The target was methylglyoxal synthase, from bacteria.

Target sequence: MKILIVTHDEVKPWQVKKLRRLFEPEEIKAVFSSSSSGVSTDIIEDQILQGGAVAFTHPDKDWLGVAVAVLNTAMSGKGMVLAFSGKKIIKITNGVISKH

Starting nanobody, numbered sequentially rather than by an antibody scheme: QVQLQESGGGLVQAGGSLRLSCVASGRYSSSNIMVWFRQAPGKERKFVAAISGSGTHYAESVKGRFTISRDNAKNTVHLQMNSLKPEDTAVYYCHSFDPDYLELYWGKGTQVTVSS

Backbone model:
Amino acid sequence: MKILIVTHDEVKPWQVKKLRRLFEPEEIKAVFSSSSSGVSTDIIEDQILQGGAVAFTHPDKDWLGVAVAVLNTAMSGKGMVLAFSGKKIIKITNGVISKH
Amino acid sequence: QVQLQESGGGLVQAGGSLRLSCVASGRYSSSNIMVWFRQAPGKERKFVAAISGSGTHYAESVKGRFTISRDNAKNTVHLQMNSLKPEDTAVYYCHSFDPDYLELYWGKGTQVTVSS
């Protein structure tokens, strides 16, 4: 699967390493989220509908992106949402939550 | 057991206005993120507008024409739709995400038809 990281600053090496270890993704890309406009909802929706993952380094700052991503996993049954919570990752697929 | 019910849809001529309402019944949390999606015939459901305690956001295609607002005393969210275009024709859904409990709530949809 492919992972899109939504971040407000540089993605930390340990975050990339953890994602690779847990999910063995085919690809990891990152986009910057601005505090004024966030990330395009089209980008998030397309990533989920293609069966990919959207990973939020600052889920509290990206409440729109998180909500859109979570709702799209449930509406489509595809993709997943990954939210960093300290050193842990909360995984949401089709409304089901797990911690890693 | 939160239920979301949309109202205010209908038929309107291009350039006209409609005001949609979404009423939440049951337990309502101020931390809920309320989101409008729309689904045009034969297409995927797409984001329109969202509101939380932290602010509002709009899809680029509706900026300047649509306004989302919340009346917490009545557990109601509104979508004011101005300068309507035929491409705004869709079923409009009000959905909600509660980030505190990681819960999802679903509306049933209201039809908006914009004639030329």

Every structure here was predicted, and every outcome was computed from the modelled interface rather than measured.

The first design, I51V + S96P, had a strongly negative predicted effect. Ile51 in CDR2 had only grazed target Trp63, as Ser96 in CDR3 had target Leu71, and neither replacement kept a stable contact. Nearby, binder Ile33 lost target Ala67 and binder Ser54 lost target Trp63. Proline lacks a backbone NH and may have distorted the strand between binder His95 and Phe97, though the two changes were not separated.

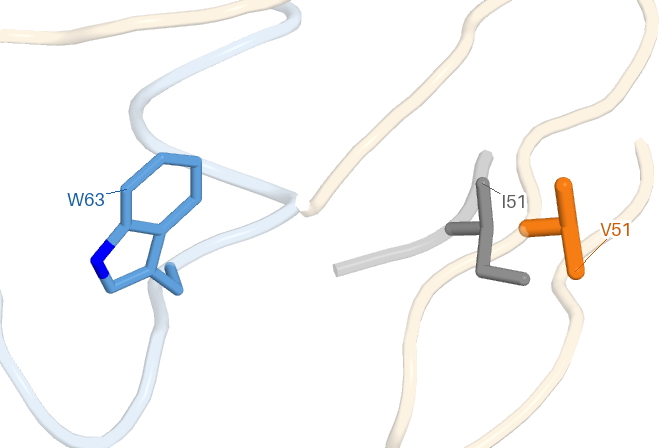
I51V beside target Trp63, with the old side chain in gray, the new one in orange and the target in blue. Each close-up shows one of several predicted models, with close polar atoms joined by dashes; some don't hold up in repeat predictions, and the text doesn't count them.

For A50L + L104W, again made on the starting sequence, the predicted effect was also strongly negative. Binder Ala50 had sat at the edge of target Trp63 and Leu64, and CDR3 Leu104 had rested against target Val70. The variant could not be placed reliably on the target. Both changes added bulk, so crowding was a plausible cause.

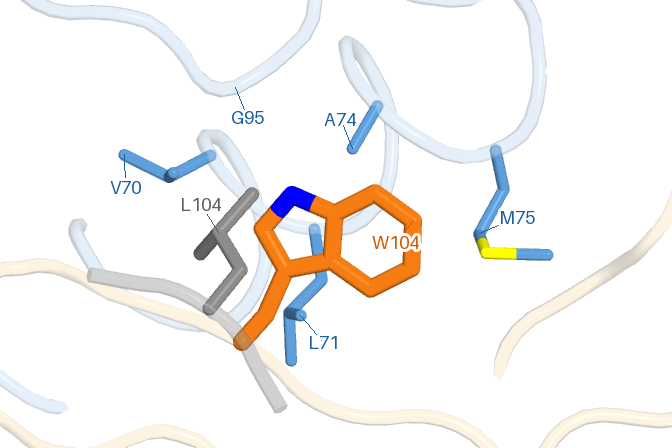
L104W with target Val70, Leu71, Ala74, Met75 and Gly95.

I51V + H95M gave a large negative predicted effect. His95, at the base of CDR3, had lain against target Leu71. Methionine might seem a natural partner for leucine, but no trustworthy complex emerged. The histidine's flat ring or polar nitrogens may have mattered to the local structure.

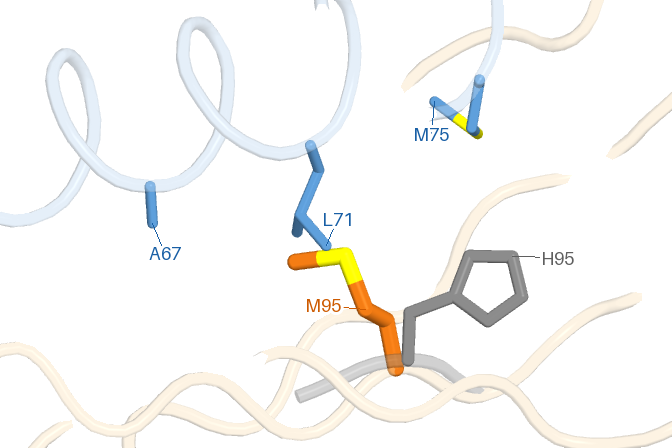
H95M laid onto the earlier design's pose, with target Ala67, Leu71 and Met75.

With V35I + A50E, the prediction was strongly negative. Val35 in CDR1 had contacted target Leu71, while binder Ala50 had bordered target Trp63 and Leu64. The binding mode became too uncertain to read new contacts. Glutamate was the likelier culprit, since burying a charge beside those nonpolar side chains would be costly.

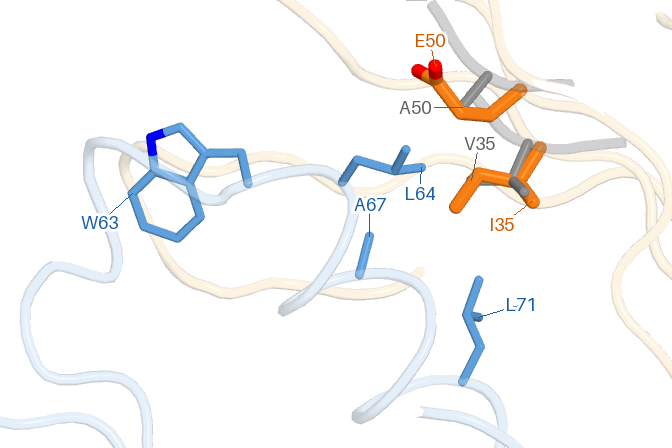
V35I + A50E near target Trp63, Leu64, Ala67 and Leu71.

The CDR3 pair D98E + L102W had a positive predicted effect and became the working design. Binder Leu102 had reached only target Ile97. Trp102 kept that contact and spread across target Trp63 and Val66 on a helix and Ala83, Ile90 and Ile92 on the strands. Binder Phe97 and Pro99 also settled against target Trp63. Position 98 made no lasting contact in either form, so the gain probably came from the large indole filling a hydrophobic space between helix and sheet, although it was not tested alone.

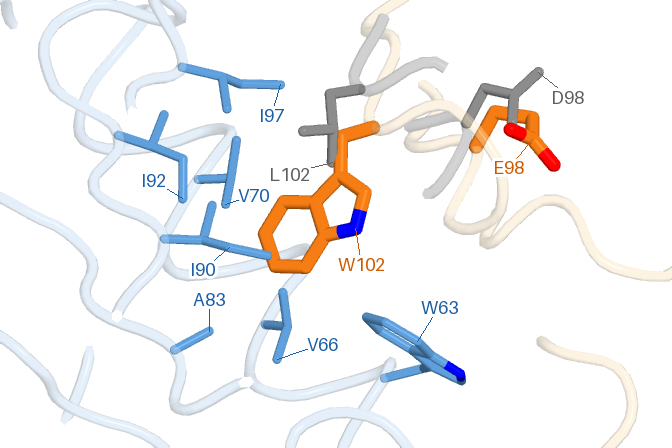
D98E + L102W with target Trp63, Val66, Val70, Ala83, Ile90, Ile92 and Ile97.

Added to that working design, I33N + S52R was predicted to have a negative effect. Ile33 in CDR1 had covered target Trp63 and Ala67, whereas Asn33 held only Trp63. Arg52 in CDR2 picked up the same target tryptophan, but binder Phe97, Pro99 and Trp102 all lost it. Trading nonpolar packing for contacts from polar side chains appeared to be a poor exchange.

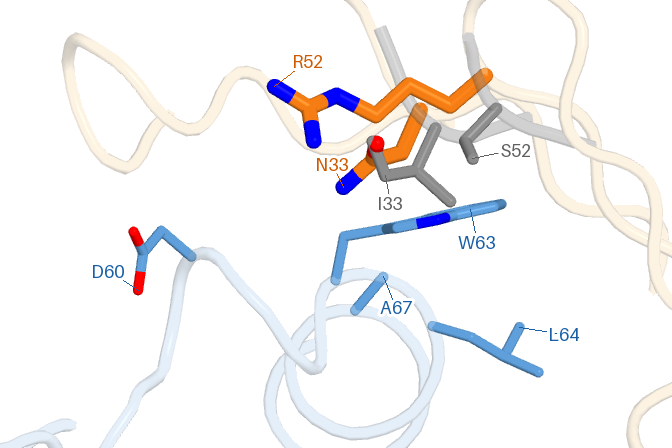
I33N + S52R beside target Asp60, Trp63, Leu64 and Ala67.

A59S + P99L likewise came out negative in the prediction. Binder position 59 stayed off the target. Pro99 in CDR3 had pressed against target Trp63, while Leu99 merely brushed that residue and target Pro59, Asp60 and Val66. Binder Phe97 and Trp102 also let go of Trp63, suggesting that the rigid proline had helped shape the loop.

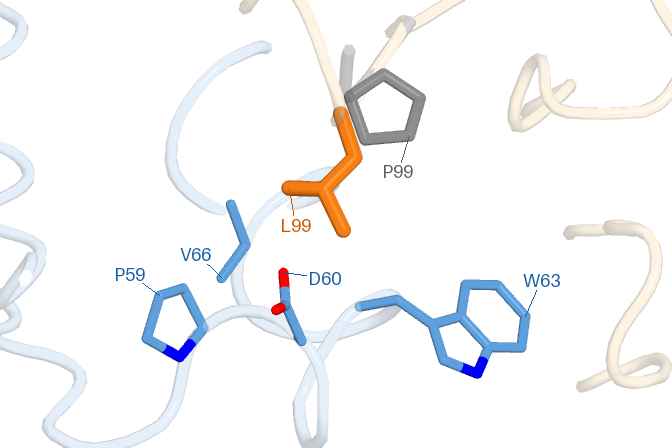
P99L with target Pro59, Asp60, Trp63 and Val66.

The predicted effect of A50F + T56G, both in CDR2, was strongly negative. Phe50 made fuller contact with target Leu64 than alanine had, and position 56 engaged nothing before or after, so the contacts did not explain the drop. Still, every larger residue tried at position 50 had appeared in a much poorer design, hinting at limited room there.

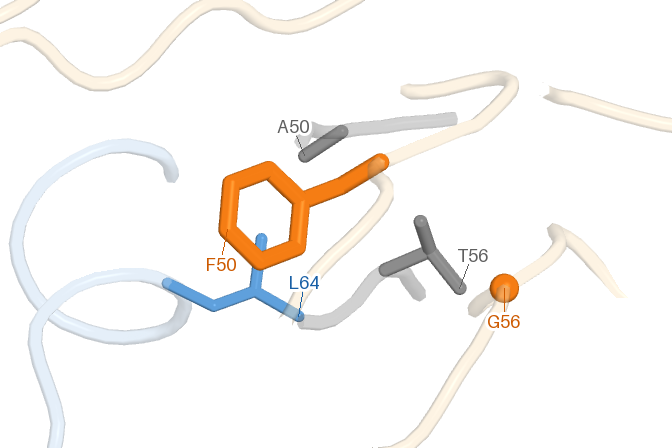
A50F + T56G with target Leu64.

I51L + Y101F was neutral in the prediction and was not kept. Binder position 51 remained away from the target, and CDR3 Phe101 skimmed target Ile97 just as tyrosine had. Binder Trp102 added target Val70 without evident benefit. The hydroxyl of Tyr101 seemed dispensable.

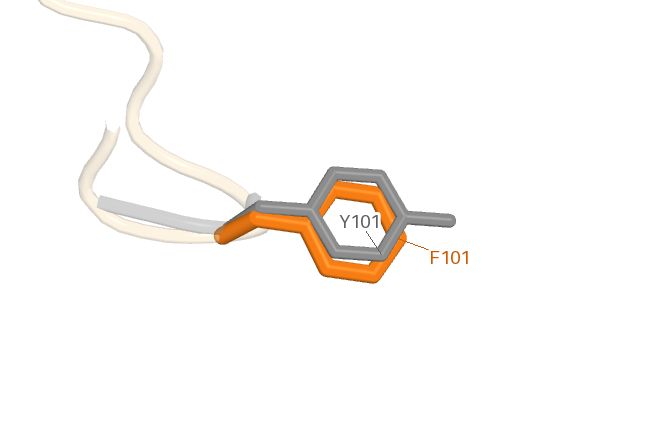
Y101F, with no target residue near enough to draw.

I51V + S52N made essentially no predicted difference, leaving the working design as it was. In CDR2, Asn52 and His57 gained contact with target Trp63 and Val51 came just within reach, while CDR3 residues 97, 99 and 102 lost it. These shifts may have cancelled out. The tolerance of I51V here also pointed toward S96P and H95M as the causes of the earlier losses.

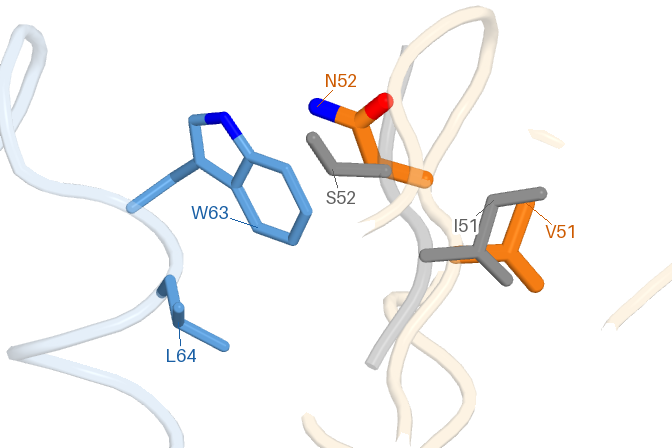
I51V + S52N near target Trp63 and Leu64.

The next design, G55S + Y101R, also had a neutral predicted effect and was set aside. Ser55 in CDR2 lightly touched target Trp63, whose contacts again moved from CDR3 toward CDR2. Binder Arg101 stayed at the fringe of target Ile97. That position had accepted both aromatic and charged side chains, as expected of a largely exposed site.

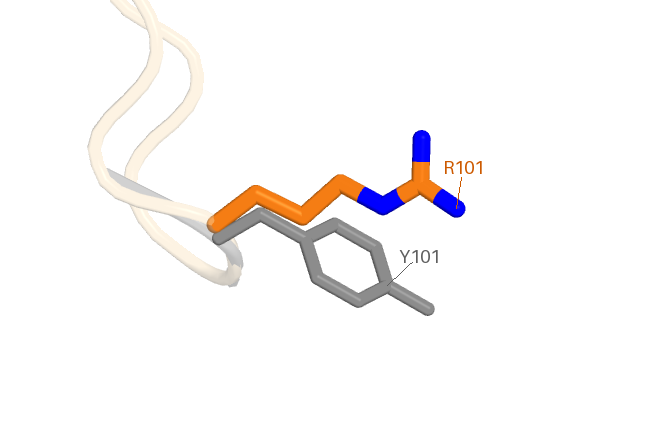
Y101R, with no target residue within drawing distance.

I33W + F97Y produced a large negative predicted effect. Binder Trp33 reached the same target residues as isoleucine, Trp63 and Ala67. Binder Tyr97 retained target Val66 and Ala67 but lost Trp63, as did binder Pro99 and Trp102. Two enlarged side chains over the same stretch of helix may have displaced CDR3, and the new hydroxyl may have suited that nonpolar surface poorly.

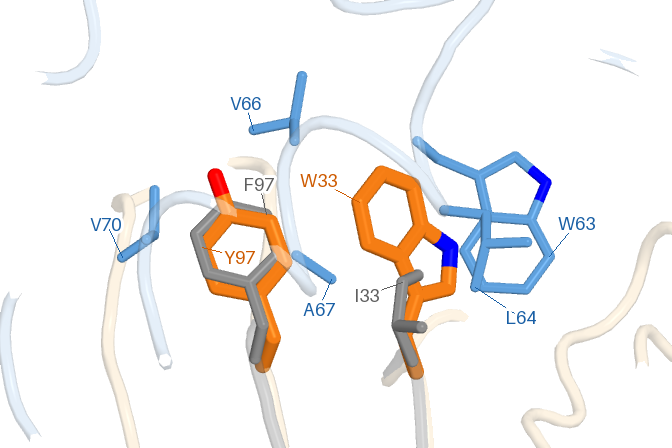
I33W + F97Y with target Trp63, Leu64, Val66, Ala67 and Val70.

At the same positions, I33V + F97M had a positive predicted effect, and both changes were carried forward. Val33 kept target Trp63 and Ala67 and added Leu64, while Met97 kept target Trp63, Val66 and Ala67 and added Val70. Binder His57 formed a hydrogen bond to target Thr41, binder Glu60 made a backbone hydrogen bond with target Asp42, and binder Trp102 reached target Val70. A smaller branched residue and a flexible thioether chain probably let the helix seat more closely, though their separate shares were unknown.

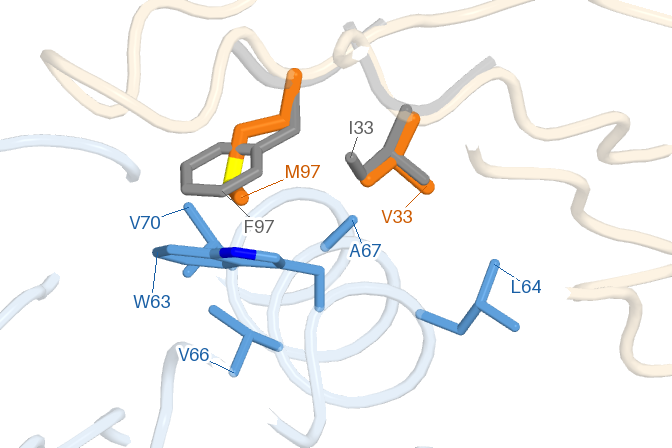
I33V + F97M with target Trp63, Leu64, Val66, Ala67 and Val70.

Against this new working design, Y101L + W102M was strongly negative in the prediction. Binder Trp102 had stretched from target Pro59, Trp63, Val66 and Val70 to Ala83, Ile92 and Ile97, and the variant found no dependable placement. Because position 101 had been permissive, the likelier explanation was that methionine could not replace the broad indole surface.

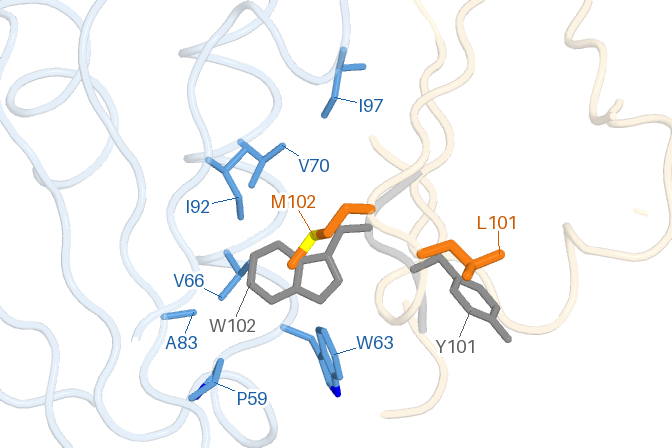
Y101L + W102M with target Pro59, Trp63, Val66, Val70, Ala83, Ile92 and Ile97.

A strongly negative predicted effect followed H57L + M97K. His57 in CDR2 had bonded to target Thr41 and leaned on Leu64, and binder Met97 had occupied the middle of the hydrophobic helix face. The new complex was too uncertain to interpret. Lysine resembles methionine in length, but it would probably have brought an unpaired charge among target Trp63, Val66, Ala67 and Val70.

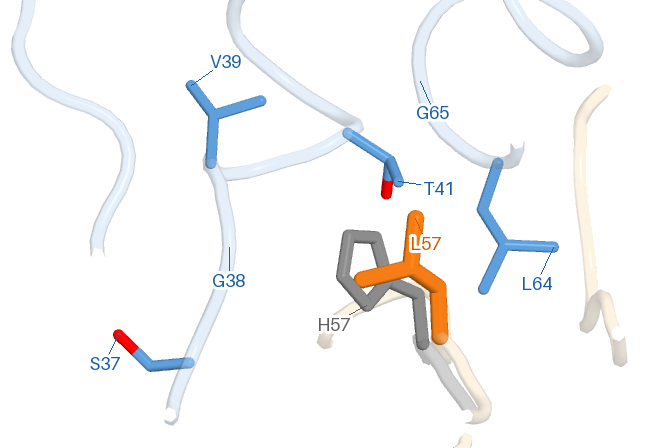
H57L near target Ser37, Gly38, Val39, Thr41, Leu64 and Gly65.

For V33M + H95W, the predicted effect was negative and large. Binder Val33 had fitted against target Trp63, Leu64 and Ala67, and binder His95 against target Leu71. With both enlarged, no convincing arrangement of the two proteins was found. Overfilling was a reasonable inference, consistent with the earlier design containing Trp33.

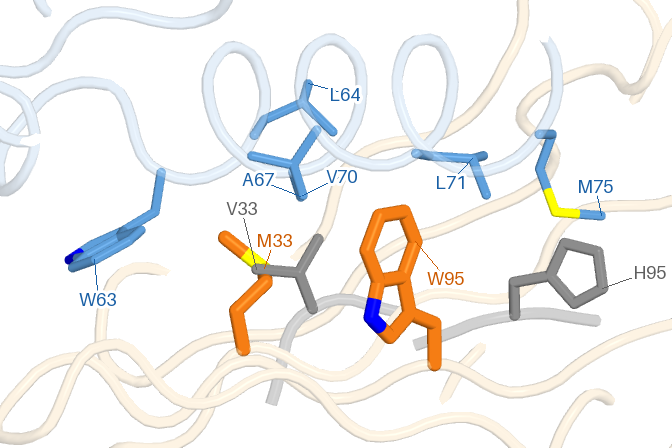
V33M + H95W with target Trp63, Leu64, Ala67, Val70, Leu71 and Met75.

M97F + L104S moved the prediction far in the negative direction. The restored Phe97 touched the same target residues as methionine. Binder Leu104, however, had covered target Val70, Leu71 and Gly95, whereas serine scarcely reached Leu71. The salt bridge from binder Lys46 to target Glu45 and the hydrogen bond from binder His57 to target Thr41 also disappeared. Lost hydrophobic cover at 104 probably mattered, and the reversion at 97 may have added to the cost.

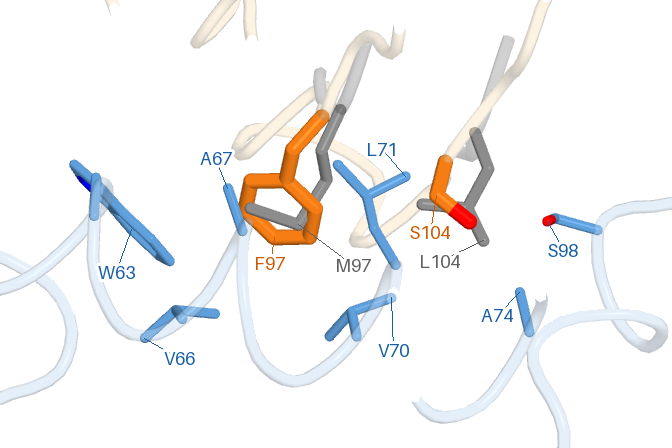
M97F + L104S with target Trp63, Val66, Ala67, Val70, Leu71 and Ala74.

V35I + H57L gave a positive predicted effect and entered the working design. With one extra carbon, binder Ile35 reached target Val68 as well as Leu71. Binder Leu57 replaced the hydrogen bond to target Thr41 with packing and kept Leu64. Better nonpolar fit apparently outweighed the loss of that bond and of the one between binder Glu60 and target Asp42. Each change had previously appeared in a much poorer design, which cast further suspicion on their former partners, A50E and M97K.

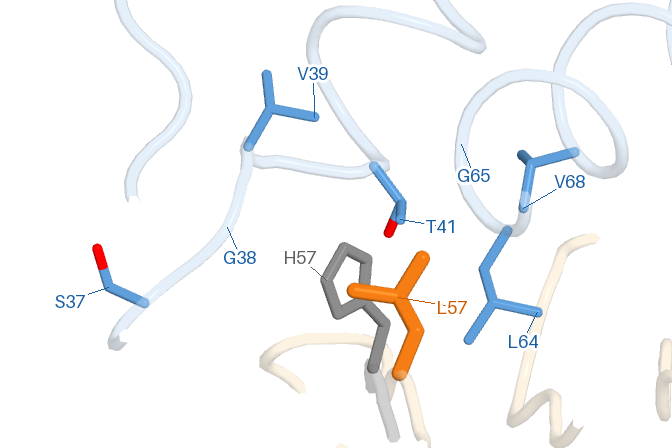
H57L with target Ser37, Val39, Thr41, Leu64, Gly65 and Val68.

The predicted effect of I35W + L57W was strongly negative. Binder Ile35 had met target Val68 and Leu71, and binder Leu57 had met target Thr41 and Leu64. With tryptophan at both, the nanobody had no well-defined position on the target. At least one of these sites probably lacked room for an indole.

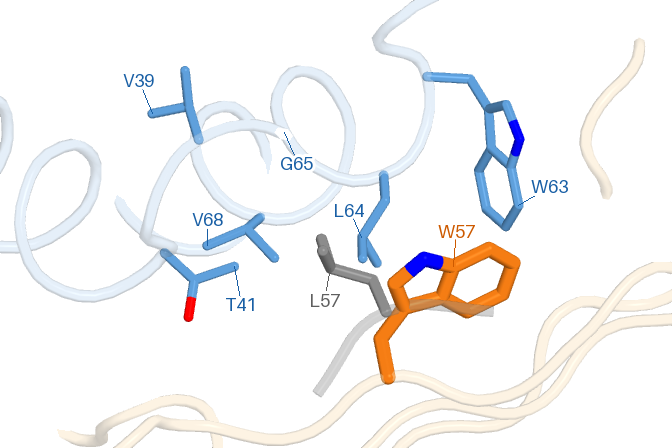
L57W beside target Val39, Thr41, Trp63, Leu64, Gly65 and Val68.

The best design overall carried I33V + V35I + H57L + F97M + D98E + L102W. Its interface was modelled with confidence, and the combined predicted effect relative to the start was strongly positive.

Its sequence was: QVQLQESGGGLVQAGGSLRLSCVASGRYSSSNVMIWFRQAPGKERKFVAAISGSGTLYAESVKGRFTISRDNAKNTVHLQMNSLKPEDTAVYYCHSMEPDYWELYWGKGTQVTVSS

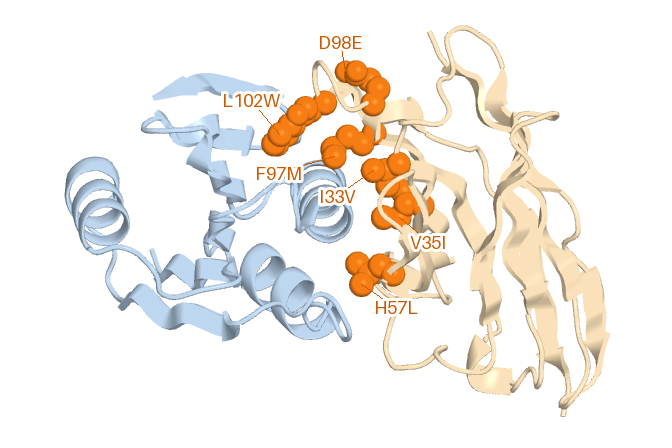
The whole final complex, with the target in pale blue, the binder in pale orange and the side chains that differ from the start as orange spheres.

Taken together, the predictions favored a closely fitted nonpolar surface along the target helix from Trp63 to Met75. On the binder, that meant compact valine at 33, isoleucine at 35, leucine at 57 and 104, and flexible methionine at 97, with His95 retained against target Leu71 and Pro99 against target Trp63. The one place where a newly introduced large aromatic accompanied a gain was binder position 102, where tryptophan linked the helix to target Ala83, Ile90, Ile92 and Ile97.

The unchanged framework supplied the rest of the modelled interface. Binder Phe37 and Trp106 covered target Leu71 and Met75, binder Phe47 lay on target Thr41 and Val68, and binder Lys46 formed a salt bridge with target Glu45. Binder positions 51 and 101 appeared to allow some variation.

Since changes came in pairs, the cautions about single residues remained inferences. The predictions favored keeping binder Ala50 small, avoiding charge at 50 and 97, and avoiding polar replacements at 33 and 104. They also went against proline at 96, a smaller side chain at 102, and tryptophan at 33, 35, 57, 95 or 104, where fit seemed to count for more than size.